The starting design is a 93-residue minibinder that lays two helices against its target, a bacterial Pleckstrin homology domain-containing protein from Bacillota. All the structures and outcomes here are computed predictions, and none has been measured.

Target sequence: MARELQFDDEGVILTLTGATGFFALKFNLKMPYSTIKNVYVDYFDAPRWMLRMPGTSIPALHIFEGSFKYADEWYFLSYESRVPLLNIELEGHEKYKYVIFEIDDPTGVAADIRRRLARHTTNG

Starting design: SKERKIRALIPRTEEQKRIVEYYARDPRFSQEFASAMVELFSLIIRKLRDILAQGGKPDTEEEVEDIGRVIEELVAIVEAEIREFKARVAASQ

In silico complex, binder last:
């Protein structure tokens, strides 16, 4: 219930509700199709020295919500469980290089995003 | 000692959750804040209980201290919100 994807003509919108949006200090994150370089499902362990700005993290409990900076790149992280996460790699985005979040059926969601990217780049 | 520290964090976190729930009975208290804090405290409590039941991570005393520090930061956030709520109520009198 905390994380949903929506799609419009220009891109993918990650909507955060309830506690996840509150602690991430962000309720919507827009990713234009033109900025999406790669979409995949994998585990992710944030480096413990990632700079939180702004966000909430309890690394020892695997809770990460918000914006983080690591290796001079911005990450948006939204997860609290040790499960496969949806990973979106961006290029040319206004802020983030990576958007990594927990969502139900991440494999199905990744496939849906890939289909929409193909339609956007070939047929419009 | 690691286990003893984790065991002590549970009632500390439960107390804060109850404080937020108490203030949330008043509809003038931020319901968005209350819902978010109750959800986070519940998650923290569940994870701490899992550690005690299974063992494992966190592996070090430093990691346990980091959990405690974050919990105390959250307590400070709750206290500030309550202070702001009381000021709003007083100003409306």
């Amino acid at each position: 219930m905390a994380r949903e994807l929506q799609f419009d003509d220009e891109g993918v919108i990650l909507t955060l509700t309830g506690a996840t949006g509150f602690f991430a200090l962000k309720f919507n994150l827009k990713m234009p199709y033109s900025t999406i370089k790669n979409v995949y499902v994998d585990y992710f362990d944030a480096p413990r020295w990632m700079l939180r700005m702004p966000g909430t993290s309890i690394p020892a409990l695997h809770i990460f919500e918000g914006s983080f900076k690591y290796a001079d790149e911005w990450y948006f992280l939204s997860y609290e469980s040790r499960v496969p996460l949806l990973n979106i790699e961006l290029e040319g985005h206004e802020k983030y290089k990576y958007v990594i979040f927990e969502i139900d059926d991440p494999t199905g969601v990744a496939a849906d995003i890939r289909r929409r990217l193909a339609r956007h780049t070939t047929n419009g | 000692s690691k286990e003893r520290k984790i065991r002590a964090l549970i009632p500390r976190t439960e107390e804060q959750k109850r404080i937020v729930e108490y203030y949330a009975r008043d509809p003038r208290f931020s319901q968005e804040f209350a819902s978010a804090m109750v959800e986070l405290f519940s998650l923290i409590i569940r994870k701490l209980r899992d550690i005690l039941a299974q063992g494992g991570k966190p592996d070090t005393e430093e990691e346990v201290e980091d959990i405690g520090r974050v919990i105390e930061e959250l307590v400070a956030i709750v206290e500030a919100e309550i202070r702001e709520f009381k000021a709003r109520v007083a100003a409306s009198q």

The binder's second helix runs from the target's Ala19, Phe22 and Phe23 across to its Leu61, Ile63 and Glu80. The third helix covers target Ile58, Ala60 and Leu61, and forms salt bridges with target Arg48 and Arg52. Each design below is made from the best one so far, the incumbent.

The first design carries E63D. Of the two, incumbent and variant, neither is predicted to be the better binder. Aspartate is one carbon shorter than glutamate, but it keeps the charge, the salt bridge to target Arg48 and the contact with target Ala60. The starting design stays.

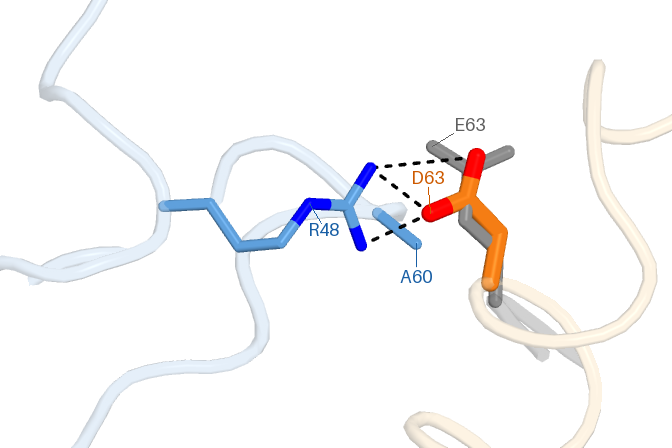
E63D beside target Arg48 and Ala60, with the old side chain in gray, the new one in orange and target residues in blue. Dashes in these pictures mark polar contacts in a single prediction; a bond that most other predictions lack is treated as absent in the text.

Relative to the incumbent, M37W with K47A makes the predicted interaction much weaker. Binder Met37 rests on target Phe23, while binder Lys47 hydrogen-bonds to the backbone of target Leu61 and Glu80. The variant cannot be placed reliably. Alanine cannot make those bonds and tryptophan may be too bulky, but the two effects cannot be separated.

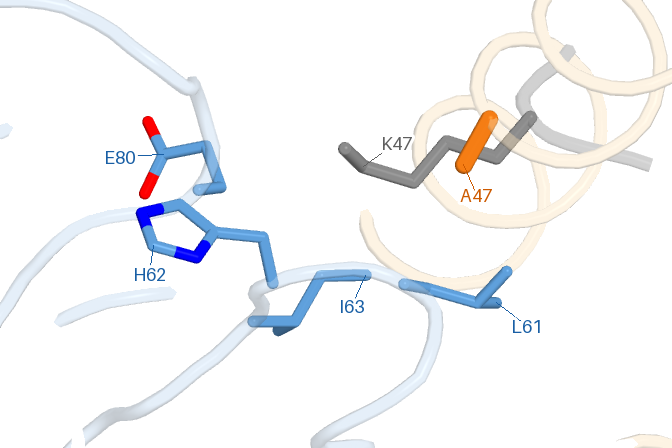
K47A with target Leu61, His62, Ile63 and Glu80.

The edit I51T is classed as reducing predicted affinity. Binder Ile51 only grazes target Leu61, and the variant has no dependable pose. So light a contact hardly explains the loss, though threonine may support the second helix less well.

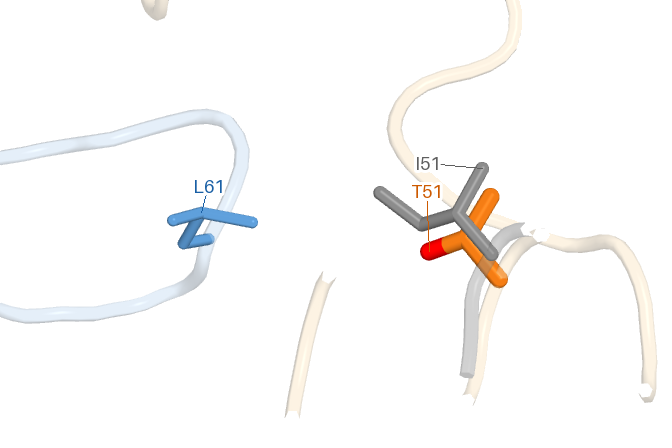
I51T next to target Leu61.

With I67V, modelled engagement with the target likely holds steady. On the third helix, isoleucine touches target Ala60 and Leu61, whereas the smaller valine reaches only Leu61. The lost contact appears dispensable, but with nothing gained the incumbent remains.

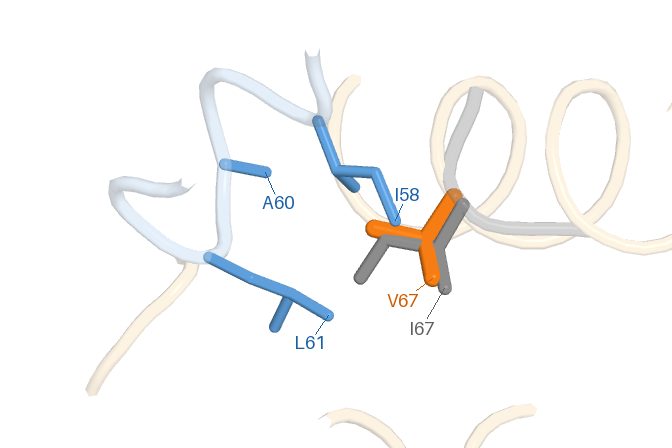
I67V among target Ile58, Ala60 and Leu61.

Given L43F, the binder is expected to bind far less readily. Its Leu43 nestles against target Ile63 and Glu80, and no trustworthy pose emerges with phenylalanine. A rigid ring may not fit where the branched chain does.

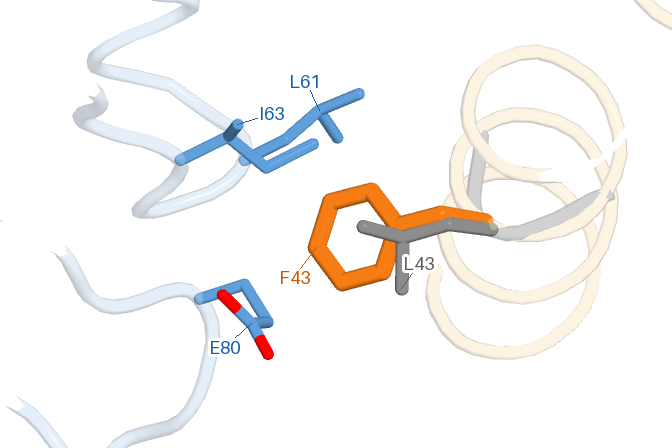
L43F laid onto the earlier design's pose, with target Leu61, Ile63 and Glu80.

The complex with the E32M design is predicted to be tighter than the incumbent's. Both side chains lie against target Phe22, but uncharged, greasy methionine is plausibly the better partner for an aromatic ring. The gain comes even though binder Glu63 loses its salt bridge to target Arg48. E32M is carried forward.

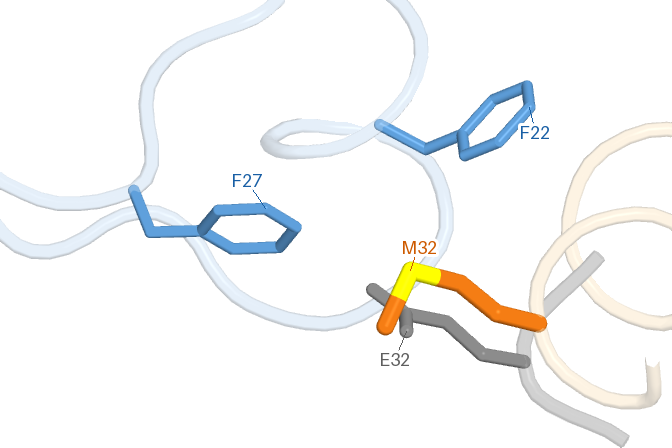
E32M near target Phe22 and Phe27.

Between the incumbent and a design combining E39P and L40R, the better predicted binder is the incumbent, by far. Binder Glu39 hydrogen-bonds to the backbone of target Met1, and binder Leu40 leans on target Phe23. The variant's placement is uncertain. Proline tends to break helices and arginine brings charge to a nonpolar patch, so either could be responsible.

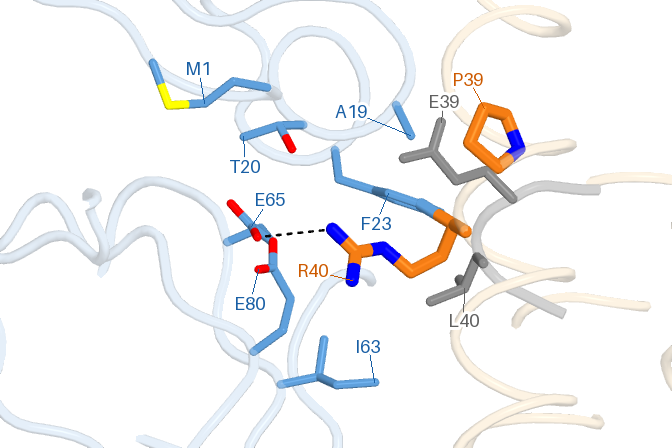
E39P and L40R with target residues including Met1, Ala19, Phe23 and Ile63.

Compared with the incumbent, V70N makes the computed interaction much stronger. Asparagine sits against target Ile58 as valine did, and binder Leu40 gains a contact with target Ile63. That suggests a subtle reseating, though the contacts do not explain so large a gain. V70N joins E32M in the incumbent.

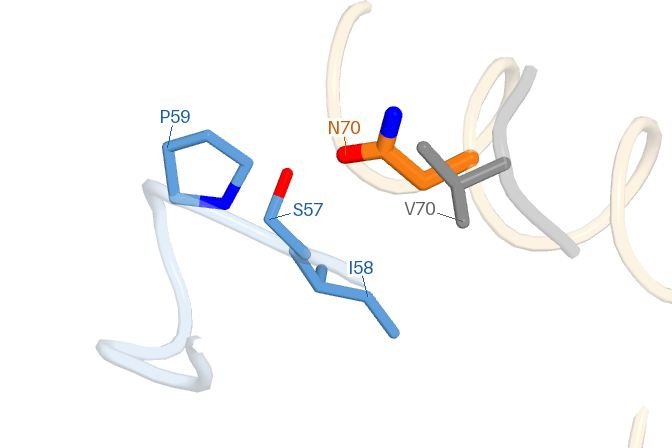
V70N alongside target Ser57, Ile58 and Pro59.

The edit E63I is classed as sharply reducing predicted affinity. Binder Glu63 now only brushes target Ala60, while isoleucine presses on both Ala60 and Leu61. The pose shifts, bringing binder Gln16 onto target Pro54, and binder Ile19 and Tyr23 onto target Phe27. Meanwhile binder Met32, Ala36 and Leu40 lose target Phe22, Ala19 and Ile63, respectively. Extra local packing seems to come at the second helix's expense.

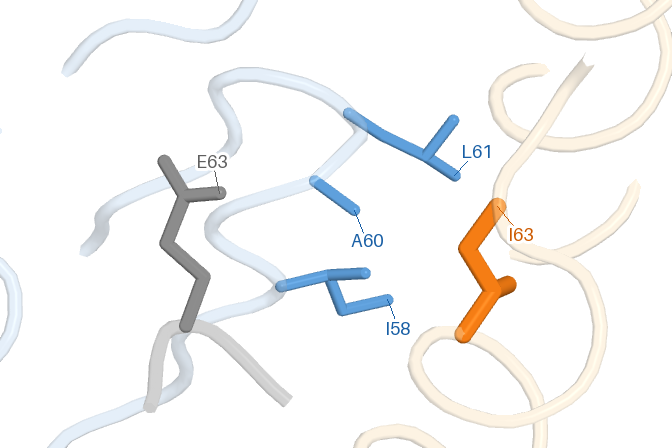
E63I with target Ile58, Ala60 and Leu61, the old binder laid onto the new pose.

The I67M design's predicted engagement is likely about the same as the incumbent's. Methionine covers target Ala60 and Leu61 just as isoleucine does. Together with the valine result, this suggests a position that accepts several nonpolar shapes. The binder keeps Ile67.

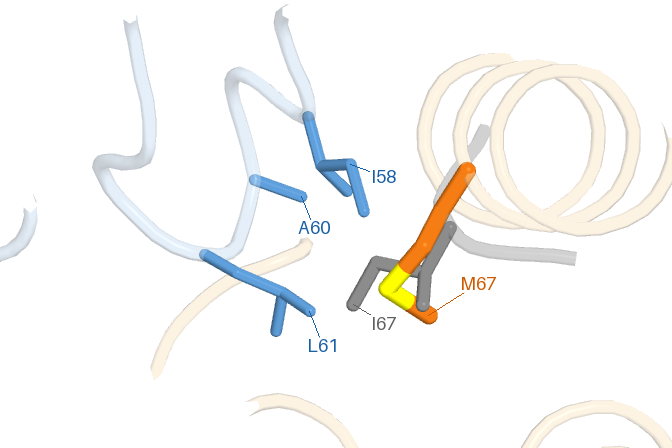
I67M against target Ile58, Ala60 and Leu61.

With M37F, the binder is expected to bind the target more readily. Methionine meets only target Phe23, while phenylalanine reaches Phe22 as well. A ring touching both aromatic neighbours probably fills this patch better, and the edit is kept.

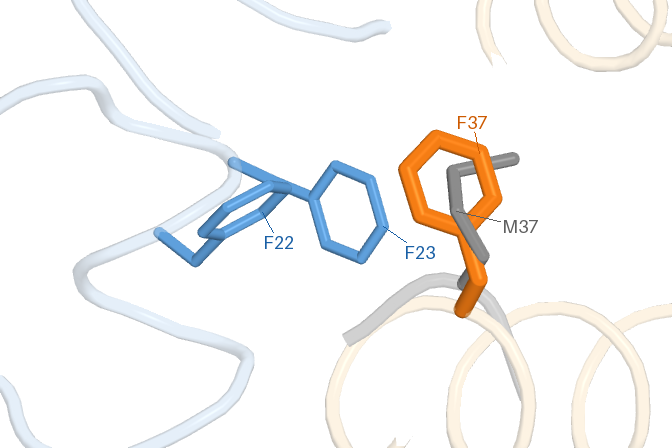
M37F beside target Phe22 and Phe23.

Pairing L40M with D59V gives a modelled complex tighter than the incumbent's. Binder Met40 retains leucine's contacts with target Phe23 and Ile63. In a binder loop, Asp59 has no consistent partner, whereas Val59 skims target Ala60, and binder Glu63 settles back against that alanine. Neither edit can be credited alone, and both go forward.

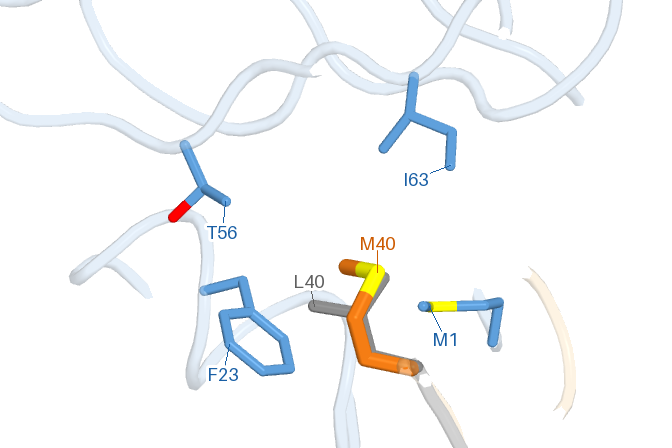
L40M with target Met1, Phe23, Thr56 and Ile63.

Of the incumbent and a design with E39G and E63K, the incumbent is predicted to bind far better. Glycine gives up the hydrogen bond to target Met1 and the contact with target Ala19, and may loosen the helix. Lysine still touches target Ala60 but reverses the charge near target Arg48. Binder Met32 also picks up target Phe27, while binder Ala36 loses target Phe23. Either edit, or both, could cause the decline.

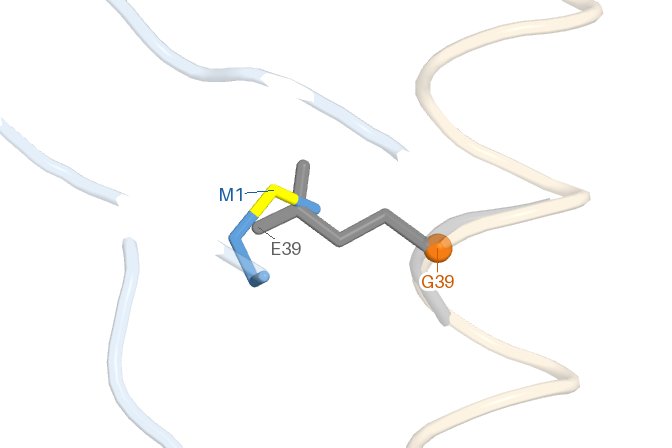
E39G near target Met1, the old binder laid onto the new pose.

Against the incumbent, A36V makes the predicted interaction much weaker. Binder Ala36 tucks among target Ala19, Phe22 and Phe23, and the valine design finds no convincing pose. There is probably no room for the extra methyl groups.

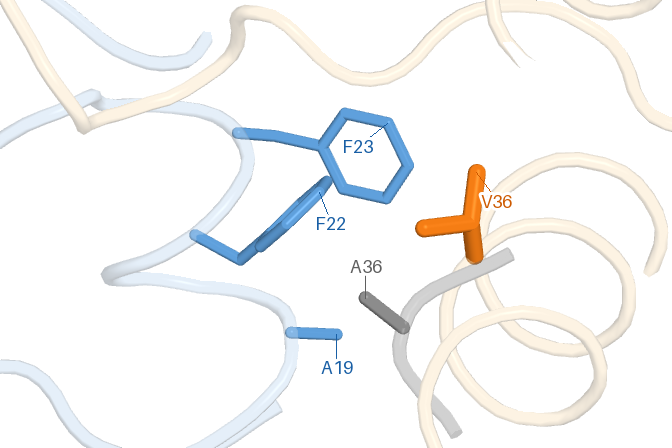
A36V laid onto the earlier design's pose, with target Ala19, Phe22 and Phe23.

The edit F37S is classed as greatly lowering computed affinity. Phenylalanine spans target Phe22 and Phe23, but serine makes no lasting contact. The pose moves and binder Ala36 parts from target Phe23. A small polar group apparently cannot supply the nonpolar surface that phenylalanine or methionine offers.

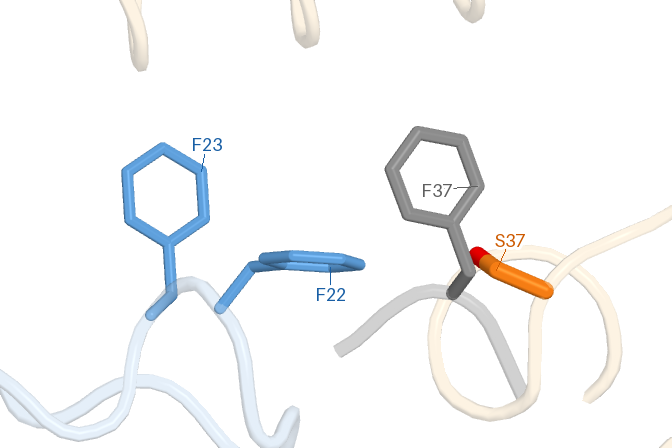
F37S next to target Phe22 and Phe23.

With K47Y, modelled engagement likely fades a great deal. Lysine lays its chain along target Leu61 and Ile63 while hydrogen-bonding to the backbone of target Leu61 and Glu80. The tyrosine design has no reliable placement, perhaps because a stiff ring cannot reproduce that flexible reach and charged tip.

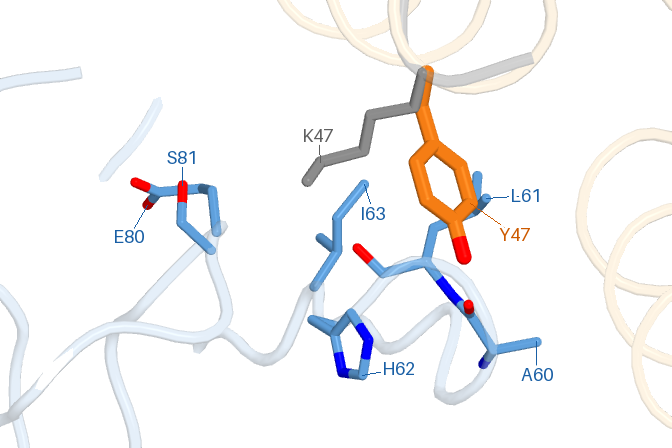
K47Y laid onto the earlier design's pose, with target residues including Leu61, Ile63 and Glu80.

The best design overall carries E32M, M37F, L40M, D59V and V70N. It is predicted to bind far better than the start, and its interface is modelled with confidence.

Final design: SKERKIRALIPRTEEQKRIVEYYARDPRFSQMFASAFVEMFSLIIRKLRDILAQGGKPVTEEEVEDIGRNIEELVAIVEAEIREFKARVAASQ

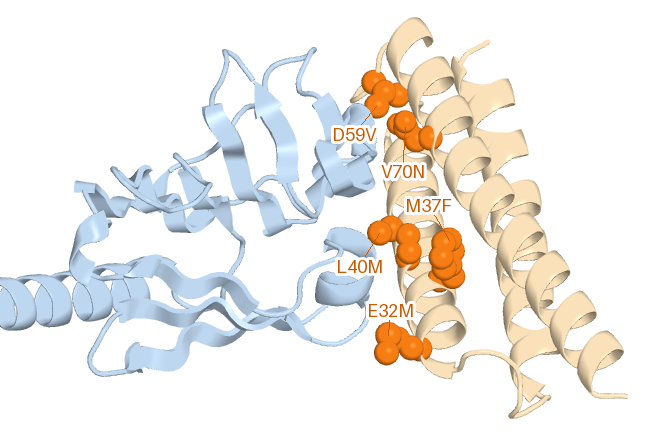
The whole final complex, with the target in pale blue, the binder in pale orange and side chains that differ from the start as orange spheres.

For this target, the predictions favor a close nonpolar fit around its Phe22 and Phe23. The binder's second helix supplies that with Met32, Phe33, Phe37 and Met40, surrounding a small Ala36. Further along, binder Leu43 and Ile44 cover the patch around target Ile58, Leu61 and Ile63. Binder Glu39 and Lys47 add hydrogen bonds to the target's backbone, and every design that replaces either fares much worse.

On the binder's third helix, the predictions favor asparagine over valine at 70, accept isoleucine, valine or methionine at 67, and prefer an acidic residue at 63. Binder Glu62 and Glu73 pair with target Arg48 and Arg52 in the final complex.

The binder edits to avoid are added bulk at 36, aromatic rings at 43 or 47, small polar residues at 37 or 51, and isoleucine at 63. Proline or glycine at 39, positive charge at 40 or 63, and tryptophan at 37 are also suspect, although each appears only alongside another edit.